Side-chain replacements in a nanobody against a PepSY domain-containing protein

The nanobody covers a surface formed by the target's strands, a neighbouring helix and its N-terminal loop, where hydrophobic side chains lie among polar and acidic ones. All structures and binding changes here are computed, and none has been checked by experiment.

Target sequence: MSFTHAANETSSIRTPAGQSLSLGDSYADMQSRMHLSPSSMITHELQEGKNRYLAMDYTYEVENMLYTITIVNDRVKKIEWLNTDQDMQTKITKQ

Starting nanobody, the initial lead: QVQLVESGGGLVQPGRSLRLSCAASGYSVSSYFMAWYRQAPGKQRELVASIFSYGSTKYADSVKGRFTISRDNGKNTVYLQMNSLKPEDTAVYYCNVFAGGYWGQGTQVTVSS

The predicted pose of the binder on its target:
């Protein structure tokens, strides 16, 4: 079981602007659909077999919510979110 | 790439203080969400304190008023000042940059007579 207490991974989200962002969407889609600037960006290498790719993790801080969108080759590869109020307020045992 | 190194843990008596450090390399901490988590034996990791890119902070109810998260951009380091320590604060403490899921090895804090 993953760290359910660190971040949640999903294949799609409803963005703060009320639009849908999904795996495979373009960087331009992310920008337009998030409709705000990311608060930060981290680059790192991903290795898949013998191939190495540049990944860019864009973090958006919206009130109590964090969203991190990982872009590889101009496509959304991973979407993660964290609710800072829920995780800060609850000692949750989850599977 | 990105590395996070926690330090400052130790064995202390109840009521004492410790300051934990999270030194970052491979990026600047100045504009990132950063958090401290802790994990006691047999428990799940819990979020203890967070600092948002814009400087806002949040705390778990169990540590409010006793713990303070802060950031020193010049040293590329995030701190957790832990005052009035209690036995229930005993845990391994981890810092975390939310983006990319980076975790350090943690630093042990033990509060015991």
């Amino acid at each position: 079981m993953s760290f359910t207490h660190a971040a949640n991974e999903t294949s799609s989200i409803r963005t703060p602007a009320g639009q849908s962002l999904s795996l495979g969407d373009s960087y331009a889609d992310m920008q337009s659909r998030m409709h705000l600037s990311p608060s930060s960006m981290i680059t790192h290498e991903l290795q898949e077999g013998k191939n190495r790719y540049l990944a860019m993790d864009y973090t958006y801080e919206v009130e109590n919510m964090l969203y991190t969108i990982t872009i590889v080759n101009d496509r959304v590869k991973k979407i993660e979110w964290l609710n800072t109020d829920q995780d800060m307020q609850t000692k949750i045992t989850k599977q | 790439q990105v590395q996070l190194v926690e330090s400052g843990g130790g064995l202390v008596q109840p009521g004492r203080s410790l300051r934990l450090s999270c030194a970052a390399s491979g990026y600047s901490v100045s504009s990132y969400f950063m958090a401290w988590y802790r994990q006691a034996p047999g428990k799940q990791r819990e979020l203890v304190a967070s600092i948002f890119s814009y400087g806002s902070t949040k705390y778990a109810d169990s540590v409010k008023g006793r713990f303070t998260i802060s950031r020193d951009n010049g040293k590329n380091t995030v701190y957790l000042q832990m005052n009035s320590l209690k036995p229930e604060d005993t845990a391994v403490y981890y810092c975390n940059v939310f983006a990319g899921g980076y975790w350090g090895q943690g630093t042990q804090v033990t509060v015991s007579s």

Numbering is sequential along each chain, and every replacement is in the binder.

If serine 53 becomes alanine, predicted binding goes down. In CDR2, Ser53 hydrogen-bonds to target Glu61 through both backbone and side chain. Alanine lacks the hydroxyl, a likely reason that this candidate has no reliable pose.

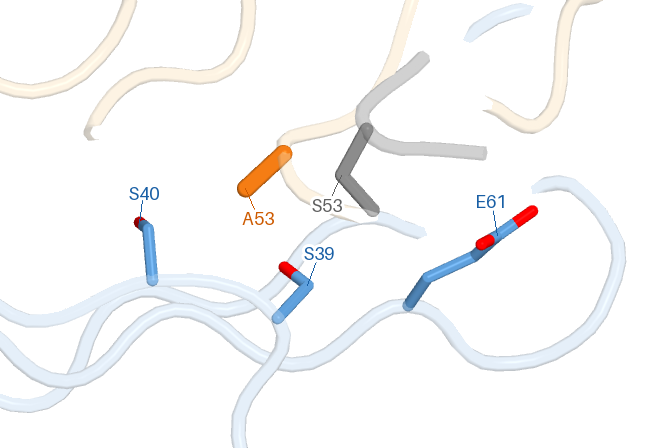
Serine 53 to alanine near target Ser39, Ser40 and Glu61, with the old side chain gray, the new one orange and target residues blue. Here and below, any dashes link polar atoms that lie close in one sampled model; the text follows the consensus of the predictions, so the two can differ.

With phenylalanine 33 to leucine and phenylalanine 98 to tyrosine, modelled binding deteriorates relative to the current lead. Phe33 in CDR1 rests on target Leu66 and Thr84, while Phe98 in CDR3 lies against a patch including Leu66, Trp81 and Leu82. The new placement is uncertain, and either the lost ring or the added hydroxyl could be responsible.

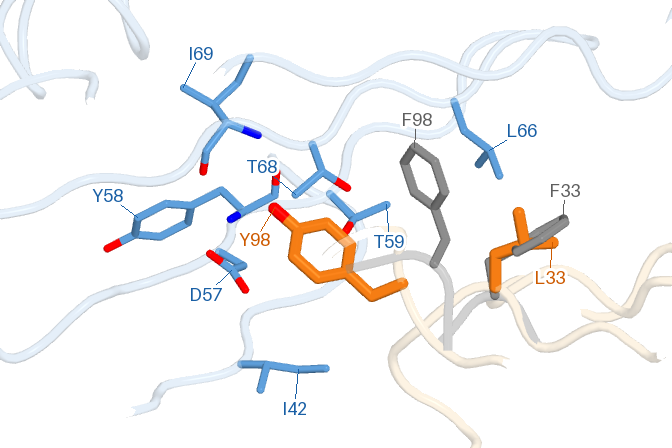
Phenylalanine 33 to leucine and phenylalanine 98 to tyrosine, overlaid on the earlier pose near target Ile42, Thr59, Leu66 and Thr68.

Pairing phenylalanine 33 to leucine with phenylalanine 52 to tryptophan diminishes predicted binding. Phe52 in CDR2 lies against target Glu61 and Thr84, where tryptophan may be too large. No dependable pose emerges, and the leucine could equally be the cause.

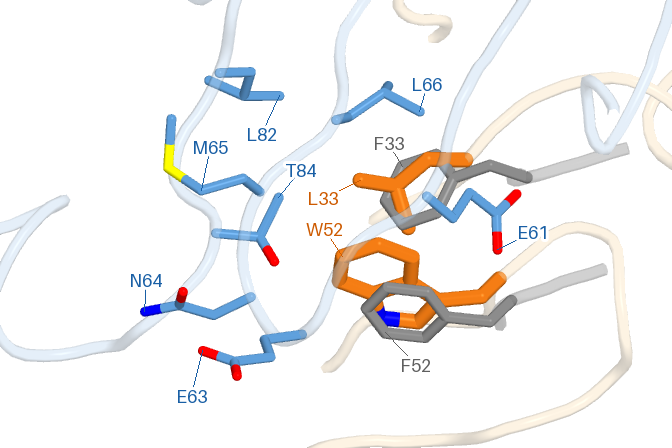
Phenylalanine 33 to leucine and phenylalanine 52 to tryptophan near target Glu61, Leu66 and Thr84.

Versus the current lead, the lysine 58 to tyrosine candidate is predicted to be the weaker binder. Lys58 in CDR2 hydrogen-bonds to target Thr84 and forms a salt bridge with Asp85. Neutral tyrosine cannot supply that charge pairing, which may explain its unresolved placement.

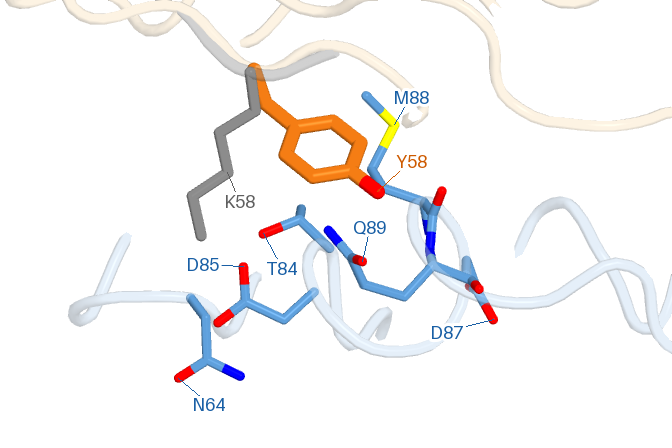
Lysine 58 to tyrosine, overlaid on the earlier pose near target Thr84 and Asp85.

If serine 31 becomes tyrosine and phenylalanine 98 becomes valine, computed binding falls. Ser31 in CDR1 only grazes target Ser39 and Ser40, whereas Phe98 makes broad contact. Added bulk at 31 or branching at 98 might interfere, but the pose is too uncertain to tell.

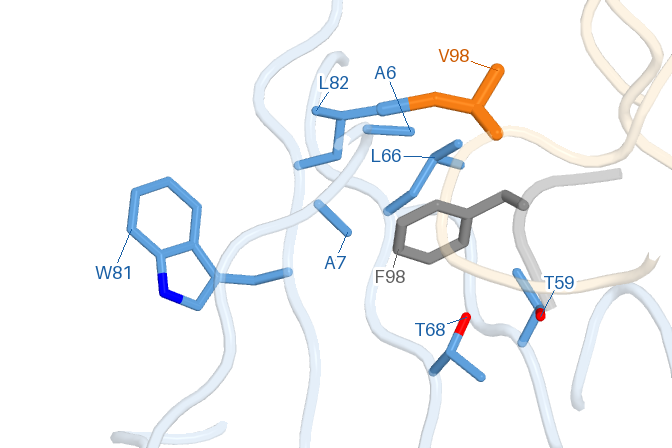
Phenylalanine 98 to valine near target Leu66, Thr68, Trp81 and Leu82.

With tyrosine 54 to lysine and phenylalanine 98 to alanine, modelled binding improves. Position 54 in CDR2 only brushes target Glu61 before and after, and Ala98 gives up the ring's packing. Elsewhere, binder Phe33 gains packing on target Leu82, Lys58 settles against Thr84, and Tyr102 hydrogen-bonds to His44. A smaller residue at 98 may let the nanobody reseat, and lysine may suit the acidic surroundings, but their contributions are not separated. Both are carried forward.

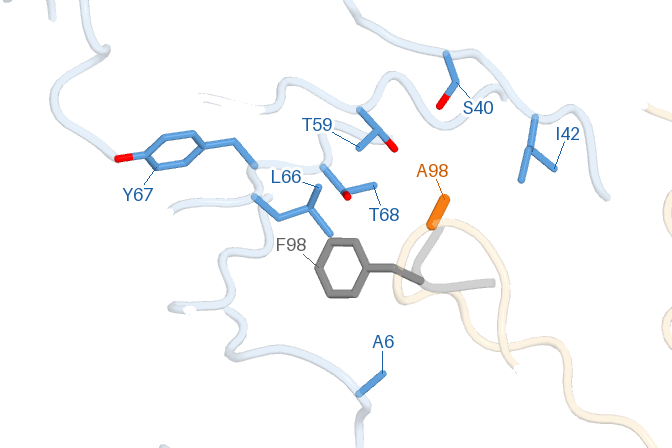
Phenylalanine 98 to alanine near target Ile42, Thr59, Leu66 and Thr68.

Combining phenylalanine 52 to asparagine with serine 53 to valine greatly diminishes predicted binding. This removes both the ring and the hydroxyl that meet target Glu61, plausibly explaining why no convincing complex forms.

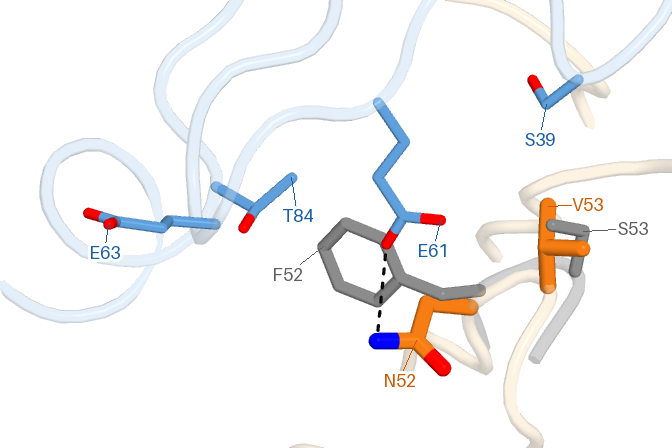
Phenylalanine 52 to asparagine and serine 53 to valine near target Glu61 and Thr84.

The candidate with tyrosine 32 to leucine and alanine 99 to aspartate is expected to bind much more weakly than the current lead. Tyr32 in CDR1 rests on target Ser40 and Ile42 and hydrogen-bonds to the Met41 backbone. Ala99 in CDR3 lightly touches target Ala6, Ala7, Leu66 and Leu82. A charge in that nonpolar setting could be costly, although the uncertain pose leaves the cause open.

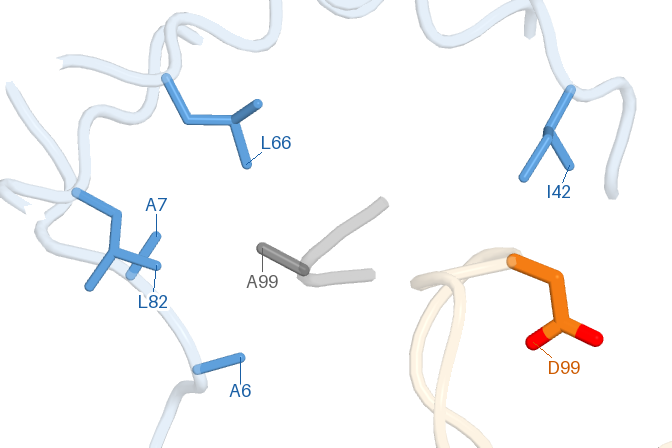
Alanine 99 to aspartate, overlaid on the earlier pose near target Ala6, Ala7, Leu66 and Leu82.

If serine 53 becomes histidine, predicted binding declines. Histidine keeps the hydrogen bonds to target Glu61 and adds packing on Ser39 and Glu61. However, binder Val97 loses its packing on target Ile42, and Tyr102 its bond to His44, suggesting that the larger side chain shifts the nanobody.

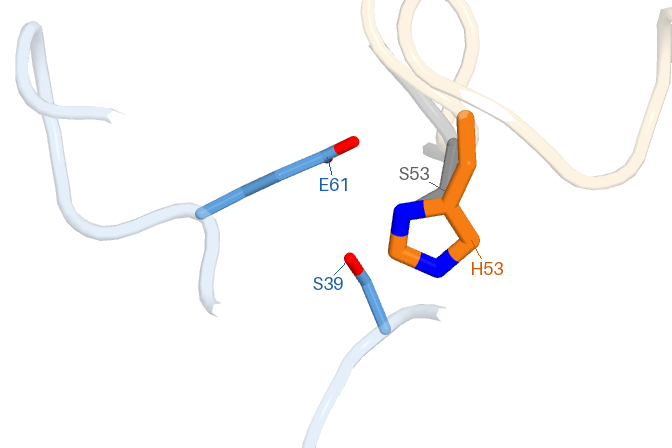
Serine 53 to histidine beside target Ser39 and Glu61.

With alanine 99 to proline, modelled binding worsens. Alanine's contacts are light, so the loss of a reliable pose may instead reflect proline's constrained backbone and missing amide hydrogen.

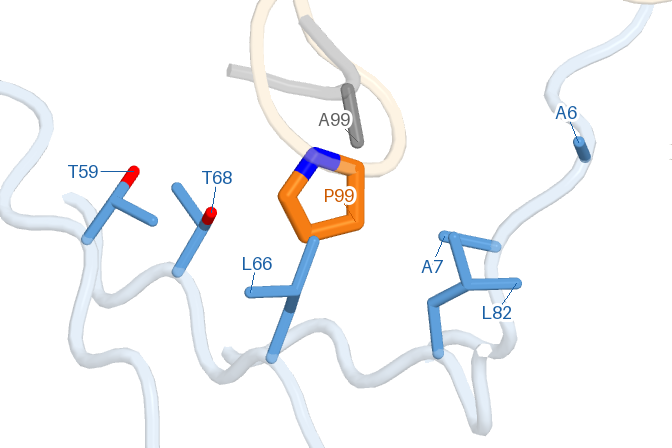
Alanine 99 to proline near target Ala6, Ala7, Leu66 and Leu82.

Changing tyrosine 32 to phenylalanine leaves predicted binding about the same. The ring still lies on target Ser40 and Ile42, while the hydrogen bond to Met41 disappears and so seems to contribute little. The current lead is retained.

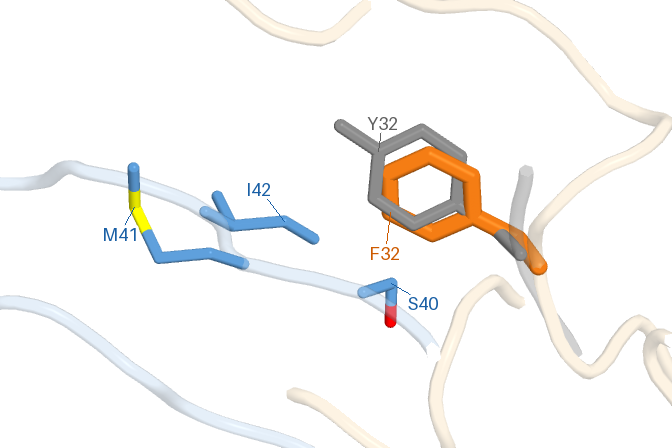
Tyrosine 32 to phenylalanine beside target Ser40, Met41 and Ile42.

Versus the current lead, tyrosine 32 to glutamine with lysine 58 to tyrosine probably gives a far weaker binder, with no dependable model of the complex. The ring over target Ile42 and the charge facing Asp85 both go. Tyr58 was already unfavorable alone, so glutamine's share is unclear.

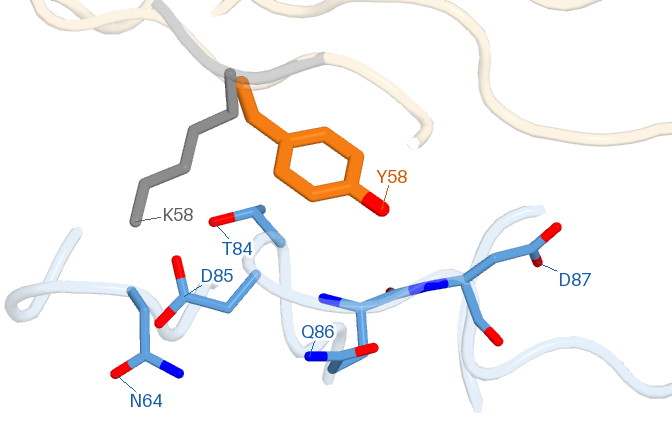
Lysine 58 to tyrosine, overlaid on the earlier pose near target Thr84, Asp85 and Asp87.

If serine 53 becomes phenylalanine and alanine 99 becomes tyrosine, computed binding drops sharply. The hydroxyl serving target Glu61 is lost, and large rings enter both sites. Crowding is plausible, though no trustworthy pose is available to show it.

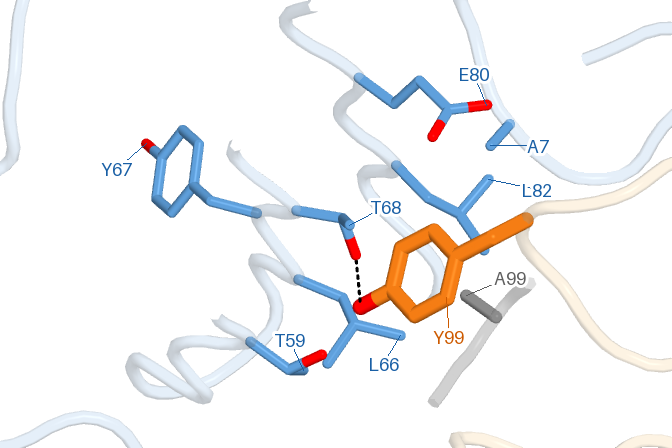
Alanine 99 to tyrosine near target Leu66, Thr68 and Leu82.

With tyrosine 32 to glycine and serine 50 to alanine, modelled binding improves. Gly32 only skims target Ser40 and Glu61, and position 50 in CDR2 loses its faint contact with Thr84. Binder Val2 and Tyr27 now cover target Ile42 in place of Tyr32 and Val97, and Ala98 packs against target Thr59. Removing the ring may make room for this arrangement, but neither replacement is tested alone. The pair enters the current lead.

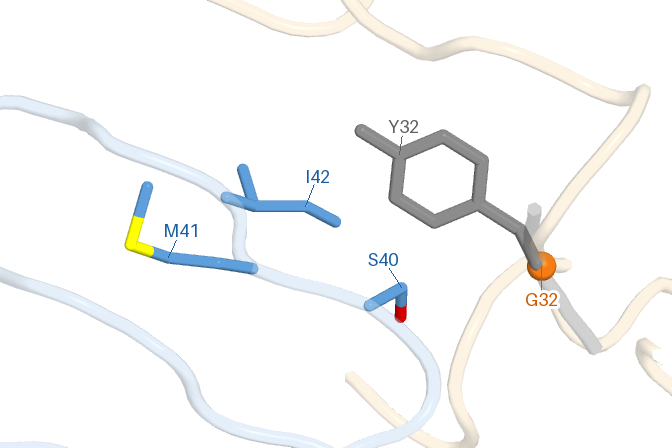
Tyrosine 32 to glycine beside target Ser40, Met41 and Ile42.

Together, phenylalanine 33 to asparagine and phenylalanine 52 to arginine strongly diminish predicted binding and leave the placement unresolved. The rings had covered target Leu66, Leu82, Thr84 and Glu61. Polar side chains probably replace that packing poorly, even though arginine could in principle pair with the glutamate.

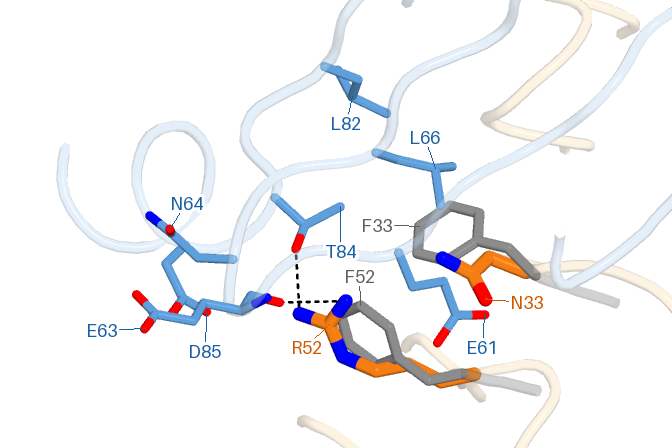
Phenylalanine 33 to asparagine and phenylalanine 52 to arginine near target Glu61, Leu66, Leu82 and Thr84.

The asparagine 96 to isoleucine candidate is predicted to be a much stronger binder, and becomes the current lead. This CDR3 position trades a light touch on target Ala6 for one on Leu82. In the framework, Tyr37 moves from target Ala6 to pack against and hydrogen-bond with Asp87, and Arg45 bonds to the Thr4 backbone. Binder Phe52 and Ala98 lose packing on target Thr84 and Thr59, respectively. Isoleucine's own contact hardly explains so large a gain; a nonpolar residue here may help the framework seat.

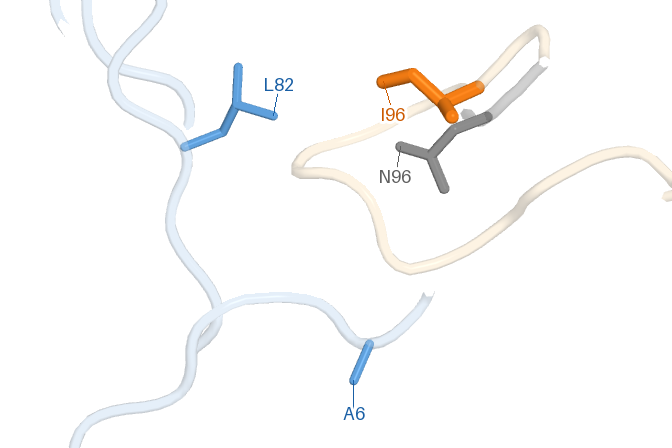
Asparagine 96 to isoleucine near target Ala6 and Leu82.

If phenylalanine 33 becomes isoleucine and glycine 101 becomes phenylalanine, predicted binding falls steeply and the pose becomes unreliable. Position 33 loses its ring against target Leu66 and Thr84, while a ring enters CDR3 where glycine just reached target Ala7 and Glu80. Either could disturb the fit.

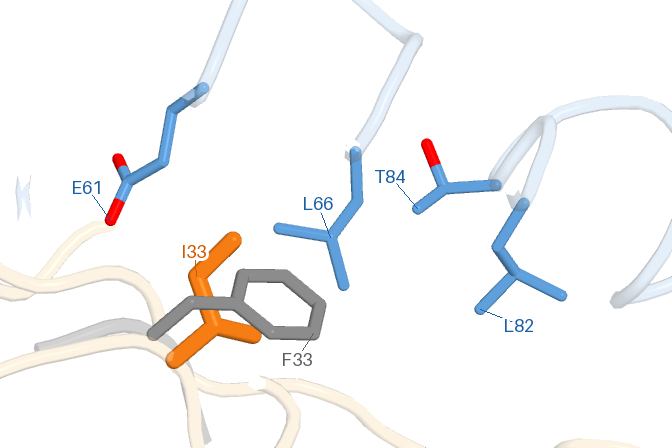
Phenylalanine 33 to isoleucine near target Leu66, Leu82 and Thr84.

The best design overall carries tyrosine 32 to glycine, serine 50 to alanine, tyrosine 54 to lysine, asparagine 96 to isoleucine and phenylalanine 98 to alanine. It has a confidently modelled interface and is predicted to bind far better than the starting nanobody.

Final sequence: QVQLVESGGGLVQPGRSLRLSCAASGYSVSSGFMAWYRQAPGKQRELVAAIFSKGSTKYADSVKGRFTISRDNGKNTVYLQMNSLKPEDTAVYYCIVAAGGYWGQGTQVTVSS

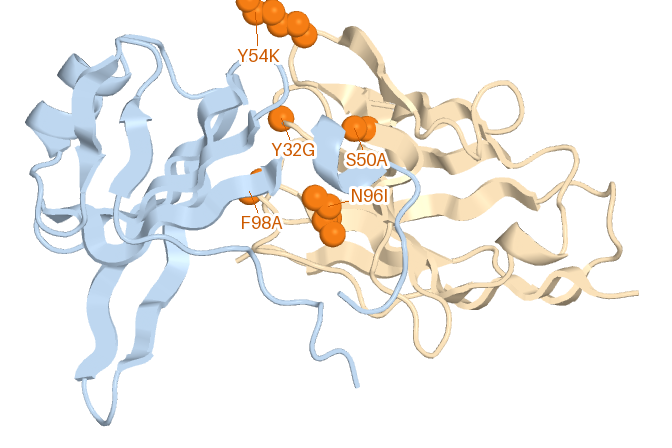
The final complex, with the target pale blue, the binder pale orange and side chains that differ from the start shown as orange spheres.

For this target, the predictions favor a small hydrogen-bonding residue at binder position 53 for target Glu61 and a positive charge at 58 for Asp85. They favor keeping the rings at 33, over target Leu66 and Thr84, and at 52, against Glu61, although both were changed only in combinations. Nonpolar isoleucine is preferred at 96, as is alanine at 99, which finally packs around target Leu66 and Trp81 and hydrogen-bonds through its backbone to Thr68. Very small residues at 32 and 98 are favored within the pairs tested.

Binder Val2, Tyr27 and Tyr102 cover target Ile42. Framework Tyr37 and Leu47 meet the target helix at Asp87, while Gln39, Arg45, Tyr94 and Trp103 hydrogen-bond to its N-terminal loop; these positions were not varied. The predictions argue against bulk or loss of the hydroxyl at 53, tyrosine at 58 and proline at 99, and more tentatively against charge or large rings at 99 and bulk at 101.